Tuning a nanobody against an acylphosphatase

The target is an acylphosphatase from Azovibrio restrictus: MKSETMHLLISGLVQGVGYRASLQREATARHIEGWVRNLASGQVEALVCGTPFAIDSLLDWARQGPPGARVDEIGCEPSSASVPPGYGFQVHPSP

The starting binder is a 123-residue nanobody: QVQLQESGGGLVQAGGSLRLTCALSERRFRNYTLGWFRQPPGKEREFVASLGPTGYLAHYTDSVKGRFTISRDNAENTLYLQMNSLKTEDTAVYYCAAARLGREFTAETIDYWGQGTQVTVSS

Co-folded model of the target and the binder:
Amino acid sequence: MKSETMHLLISGLVQGVGYRASLQREATARHIEGWVRNLASGQVEALVCGTPFAIDSLLDWARQGPPGARVDEIGCEPSSASVPPGYGFQVHPSP
Amino acid sequence: QVQLQESGGGLVQAGGSLRLTCALSERRFRNYTLGWFRQPPGKEREFVASLGPTGYLAHYTDSVKGRFTISRDNAENTLYLQMNSLKTEDTAVYYCAAARLGREFTAETIDYWGQGTQVTVSS
């Protein structure tokens, strides 16, 4: 089973509602590695690496998000970026 | 404006099979949930199946599970619905549908609809 890497850009009321911490938990539960961070634009950005099934499953959750979130759109693009094995799923600082 | 064009409908005996095809004119559907709805005679359009953006996680309404299979060919930009063990209650106009990722996949949130293809299952 082959891993894929996807770059996500999540728009809406997604900051200040526990979205990053919740995404970290949901990604970890699905054995997805990568990172998530807030952007100055108000969006949440993530890099997710895992099996296609796991990524689709994560995205099913991500369109709802935690209580208090309102997700308006998720941009999802294949990425050639690499995530080292064993990296886990980390919350990164805002750039 | 994105065009979705269904084909493969027709008249089939109960127990038979059909394969619906949806040609997607838009080349980039990575940001979309794709799927199928149907409208039985005299009823509202109802959800049949959807497929996540990677093309691997499918969801089905209960009445078609085990009989229908949704799939996509990302290289050919085509969505399929394989319908096996057809029943008369599967008679409907079938619609290909696309919604931007981040929206629920419901009739009210669909961004693009196909024109529909008639499937008629006779006893």

The site combines a target helix, running through P52, D56 and R63, with the strand from V71 to P78. The binder's CDR2 loop lies along the helix, while CDR1 and CDR3 reach the strand and target R63. Numbering is sequential along each chain, with no antibody scheme applied. Every structure and effect on binding here comes from computation, not experiment.

Each round mutates the current lead, initially the starting nanobody. Mutations always refer to the binder.

Round 1 tries G52A/Y56I, which is predicted to reduce affinity. In the lead, binder Y56 rests against target P52 and F53, while binder G52 grazes target D56. The variant cannot be placed reliably. Losing the aromatic ring or crowding the glycine's spot could each be responsible.

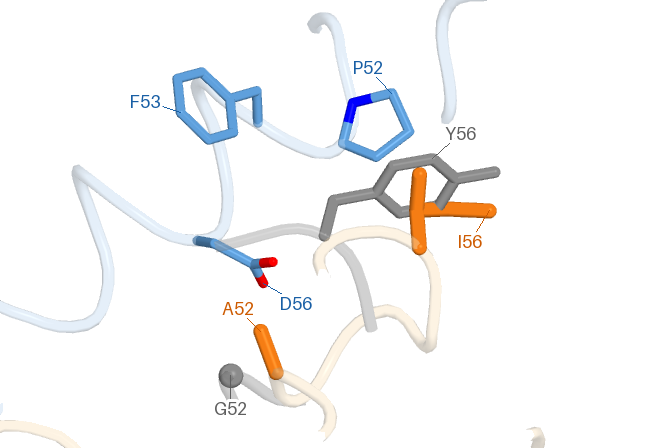
G52A/Y56I near target P52, F53 and D56, with old side chains in gray, new ones in orange and target residues in blue, as in all the close-ups. Throughout, dashed lines are the polar contacts of just the one model drawn; the text follows the consensus of the predictions, so the two can differ.

With R30L/L57V, the binder is expected to underperform the lead. Binder R30 had leaned on target P78, and binder L57 on target F53, D56 and S57. Valine may be too short for that stretch of helix, but the pose is uncertain and the two mutations cannot be separated.

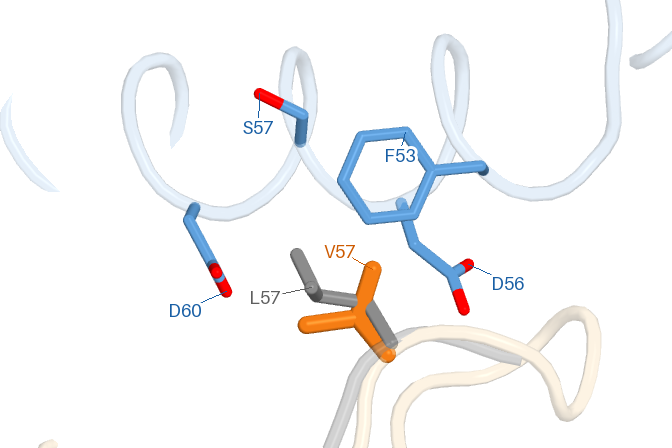
L57V beside target F53, D56, S57 and D60.

The R28H variant, modelled with the target, seems no different as a binder. Neither arginine nor histidine makes lasting contact from this CDR1 position, so there is little to lose. The lead stays.

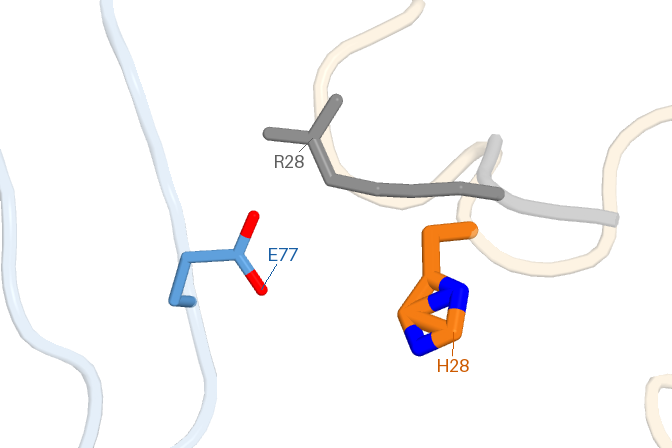
R28H with target E77.

Next is R28G/R30G, predicted to be affinity-neutral. Binder position 28 stays out of contact, and position 30 trades its hold on target P78 for a faint touch on C76. Apparently neither arginine contributes much to the starting design, which remains the lead.

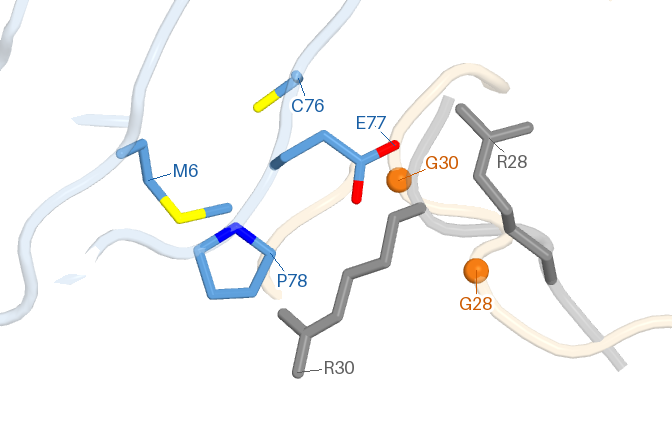
R28G/R30G with target M6, C76, E77 and P78.

A binder carrying H59W/L101S is expected to fall behind the lead. Binder H59 had hydrogen-bonded to target D60, and binder L101 in CDR3 had nestled against target L59 and I74. The model finds no convincing placement. Tryptophan may be too bulky for the first job, or serine too small and polar for the second.

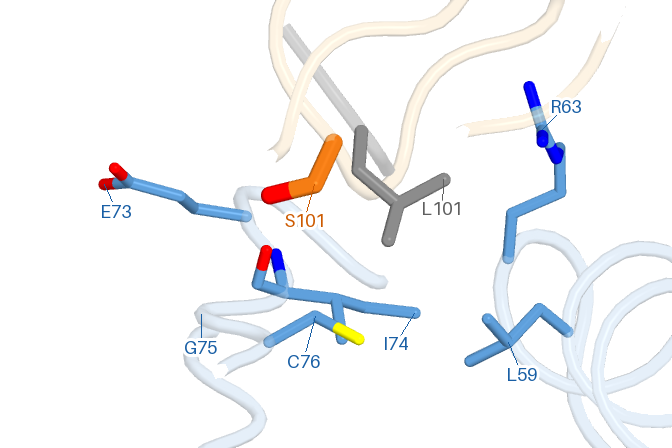
L101S, laid onto the earlier design's pose, with target L59, R63 and E73 to C76.

The N31F/Y56E variant also looks like a weaker binder in the model, and its pose is unresolved. Phenylalanine cannot reproduce the hydrogen bond from binder N31 to the backbone of target C76. Glutamate replaces the ring that covered target P52 and F53 with a negative charge near target D56. Either could hurt.

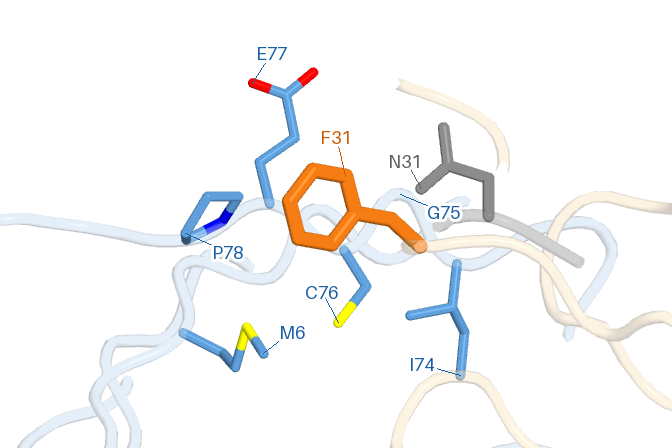
N31F with target M6 and I74 to P78.

For G55R/Y56M, the prediction is reduced affinity. Binder G55 only skims target D56, and although arginine might seem a natural partner for that acid, no dependable pose emerges. The CDR2 turn may need glycine's flexibility, or methionine may be a poor substitute for tyrosine against target P52 and F53.

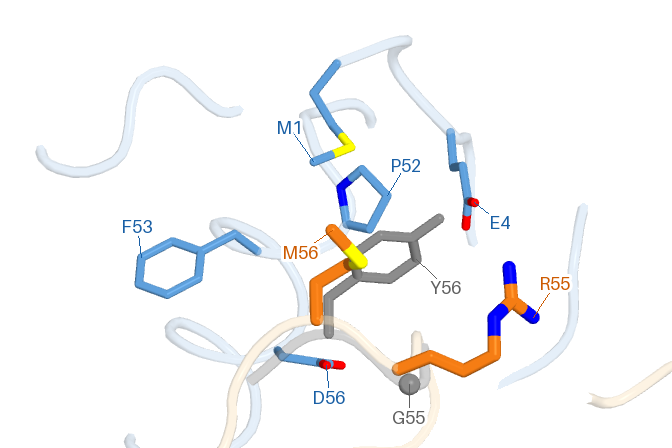
G55R/Y56M with target M1, E4, P52, F53 and D56.

With T33S, the binder should track the lead closely, by the model's estimate. The hydrogen bond from binder T33 to target R63 fades to a glancing contact, suggesting that it was worth little. The lead is unchanged.

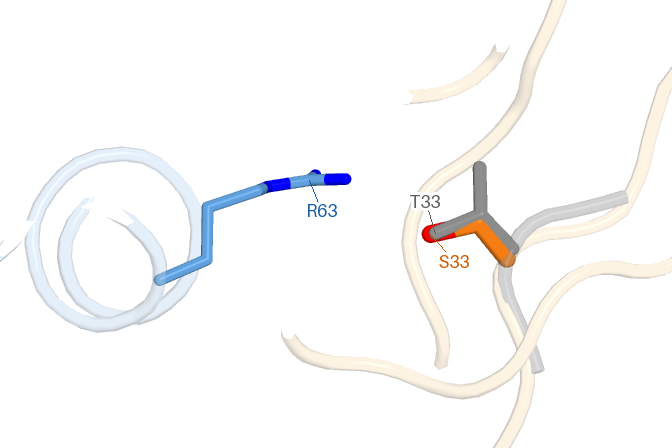
T33S beside target R63.

The R30F variant is modelled as a much stronger binder. Arginine lay against target P78, and phenylalanine keeps that contact while also reaching target M6. A flat, nonpolar ring plausibly covers this methionine and proline patch better than a flexible, charged chain. That would also explain why giving up the arginine for glycine cost so little. R30F becomes the current lead.

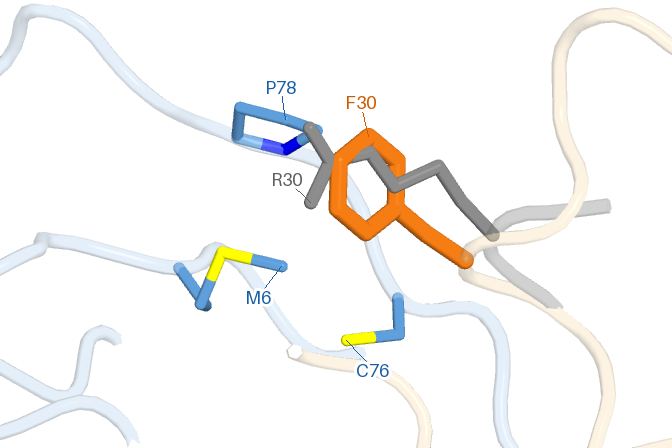
R30F with target M6, C76 and P78.

Round 10 brings G55P/L101V, with a large predicted loss of affinity. Binder G55 had sat lightly against target D56, while binder L101 touched target I74 and shared a backbone hydrogen bond with it. The variant has no trustworthy pose. Proline could distort the CDR2 turn, and valine shortens the side chain facing the strand.

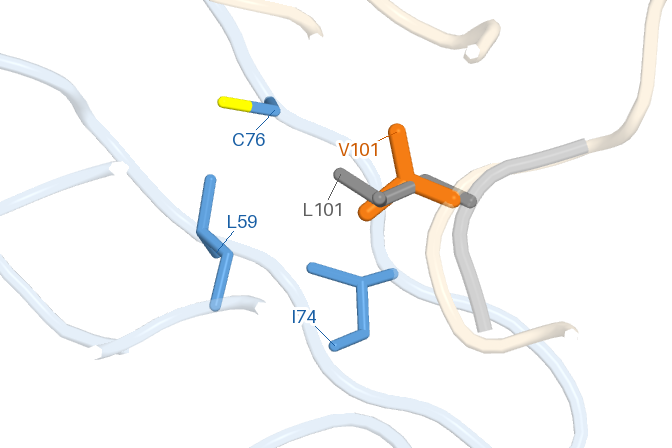
L101V with target L59, I74 and C76.

With T33I/R100N, the binder is expected to outbind the lead. Binder R100 had no consistent partner, whereas asparagine lies against target E73 and hydrogen-bonds to the backbone of I74. The backbone of binder L101 also gains a hydrogen bond to target R63. Position 33 only brushes that arginine before and after. The visible gains are in CDR3, though neither mutation is tested alone, and both go into the new lead.

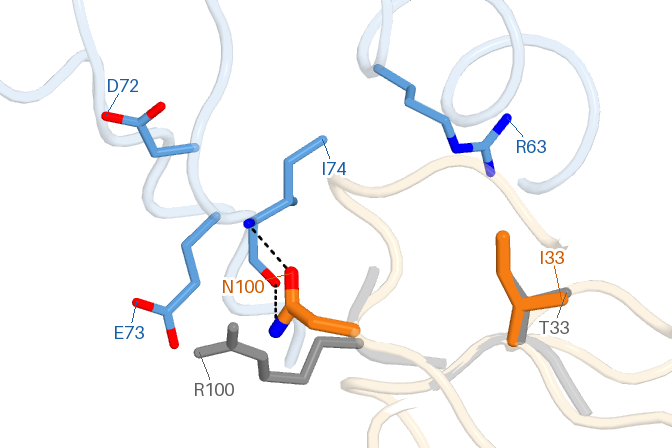
T33I/R100N with target R63, D72, E73 and I74.

The N100R/L101Y variant appears far weaker in the model. Arginine gives up asparagine's hydrogen bond to target I74 but forms a salt bridge with E73. Tyrosine keeps leucine's contacts with target L59, I74 and C76 and presses against R63, while its backbone bonds to I74 instead of R63. The contacts alone don't explain so large a drop, though the bigger ring may be a strained fit.

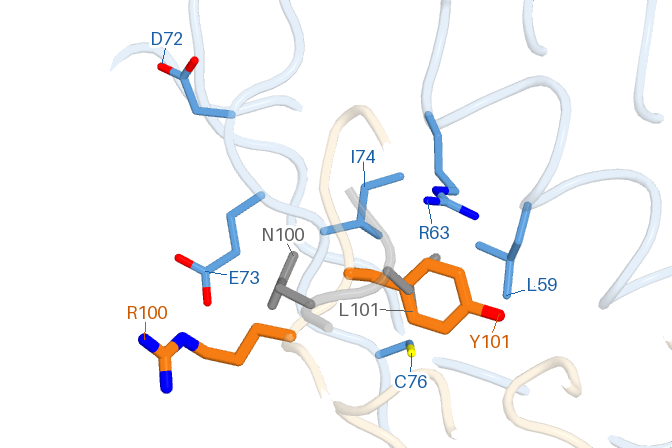
N100R/L101Y with target L59, R63, D72, E73, I74 and C76.

G52T on its own is predicted to cut affinity sharply. Binder G52 makes only slight contact with target D56, yet threonine leaves the complex without a credible pose. Together with the earlier alanine variant, this suggests that CDR2 has little room for a side chain here.

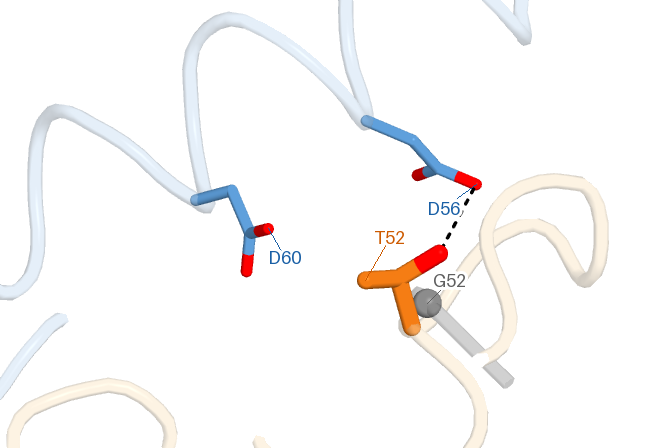
G52T with target D56 and D60.

With N100R/G102S, the binder is predicted to beat the lead. Arginine again exchanges the hydrogen bond to target I74 for a salt bridge with E73. Where binder G102 merely skirted the site, serine hydrogen-bonds to the backbone of target D72 and rests against E73. These gains seem to outweigh binder L101 losing touch with target L59. Both mutations are carried forward, and since N100R is tolerated here, tyrosine becomes the likelier cause of the drop in round 12.

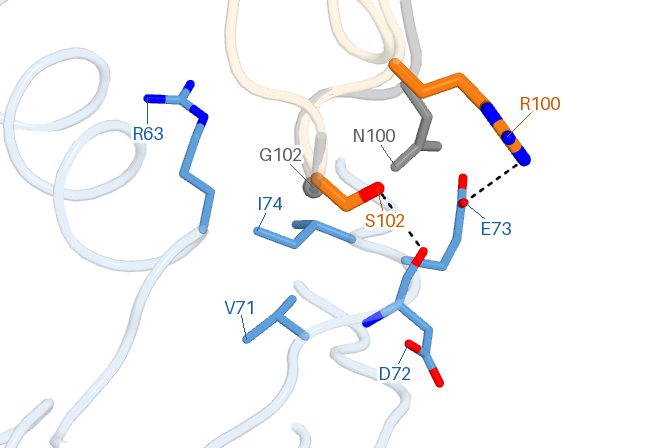
N100R/G102S with target R63 and V71 to I74.

The N31S/E104L variant models as a weaker binder. Serine loses the hydrogen bond that binder N31 made to the backbone of target C76, perhaps for lack of reach. Leucine cannot keep the bond from binder E104 to target Q64 and only grazes R63. Either loss could account for the result.

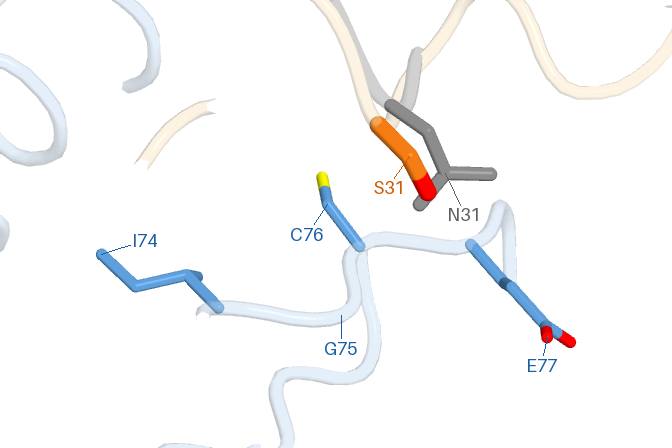
N31S with target I74, G75, C76 and E77.

I33L/S102T is computed to lower affinity. Binder position 33 loses its faint contact with target R63. Threonine sits against target V71, D72 and E73 but lacks serine's hydrogen bond, and the salt bridge from binder R100 to target E73 disappears too. The extra methyl may nudge CDR3 out of position, although I33L could share the blame.

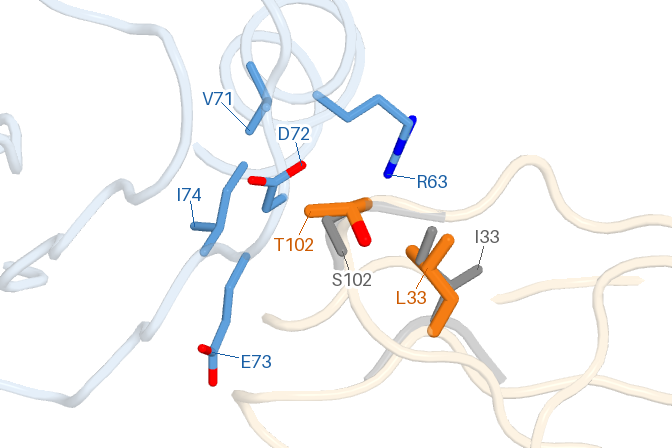
I33L/S102T with target R63 and V71 to I74.

With Y56D/L57P, the binder is expected to trail the lead by a wide margin. In the lead, binder Y56 and L57 together cover target M1, P52, F53 and S57, and both hydrogen-bond through their backbones to target D56. The variant's placement is uncertain, but the chemistry looks unfavorable: aspartate brings like charges together, and proline has no backbone NH to donate.

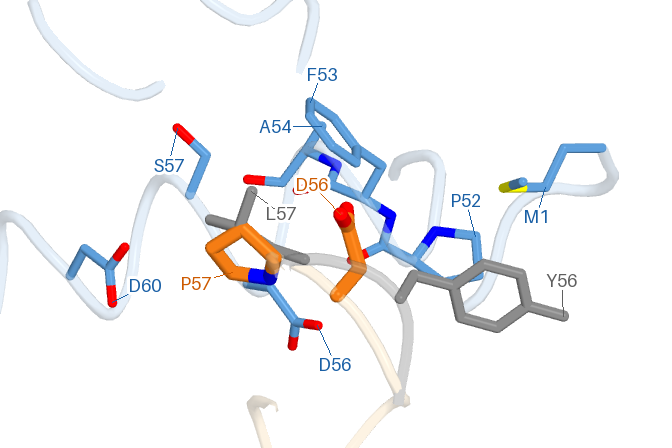
Y56D/L57P, laid onto the earlier design's pose, with target M1, P52, F53, A54, D56, S57 and D60.

The R28L/L57G variant, as modelled, is a much weaker binder. In this lead, binder R28 forms a salt bridge with target E77, which leucine loses. Glycine at 57 keeps only slight contact with target F53 and D56 and drops the backbone hydrogen bond, while binder Y56 slips off target M1. New contacts from binder P53 to target D56 and from binder L101 to target L59 do not compensate. Earlier changes at 28 were neutral, which points toward L57G, but they predate the salt bridge.

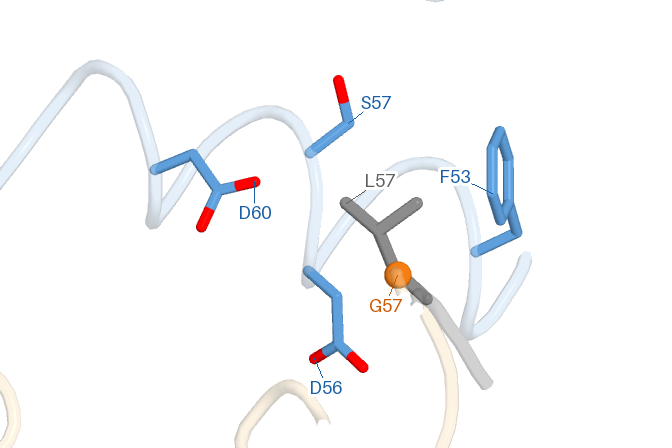
L57G with target F53, D56, S57 and D60.

P53I carries a large predicted penalty in affinity. Like the proline, isoleucine touches target L59, and it adds a contact with target C76 and a backbone hydrogen bond to target D56. Binder L101 also regains target L59. These contacts don't explain the loss, so proline's value may lie in holding CDR2 in shape.

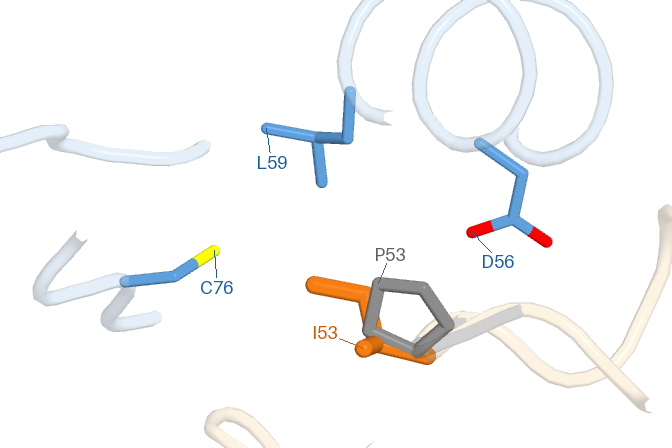
P53I with target D56, L59 and C76.

The best design overall is the lead from round 14, which has a confidently modelled interface and is predicted to bind far better than the start. It carries R30F/T33I/G102S, with position 100 back at its original arginine.

Its sequence is: QVQLQESGGGLVQAGGSLRLTCALSERRFFNYILGWFRQPPGKEREFVASLGPTGYLAHYTDSVKGRFTISRDNAENTLYLQMNSLKTEDTAVYYCAAARLSREFTAETIDYWGQGTQVTVSS

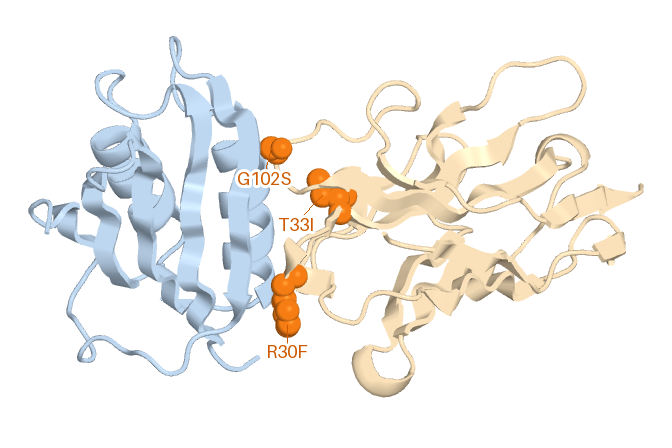
The whole final complex, with the target in pale blue, the binder in pale orange and side chains that differ from the start as orange spheres.

Against this target, the predictions most clearly favor an aromatic ring at binder position 30, covering target M6 and P78. Along the strand they favor polar partners: binder N31 and a small serine at 102 for the backbone of target C76 and D72, and arginine at 100 for target E73. Leucine at 101 supplies nonpolar contact with target I74, and every variant that replaced it fared worse, though always with a second mutation. Binder R28 and E104 add bonds to target E77 and Q64, of unproven individual value.

On the helix, the predictions favor leaving CDR2 intact. Binder T54, Y56 and L57 surround target D56 with hydrogen bonds while covering P52 and F53, and binder H59 pairs with target D60. The changes to avoid are adding bulk at binder G52, replacing P53 and, on the evidence of paired mutations, altering G55 or stripping the large side chains from 56 and 57. Extra contacts alone are a poor guide, as the models seem to reward them only when the loops can keep a comfortable shape.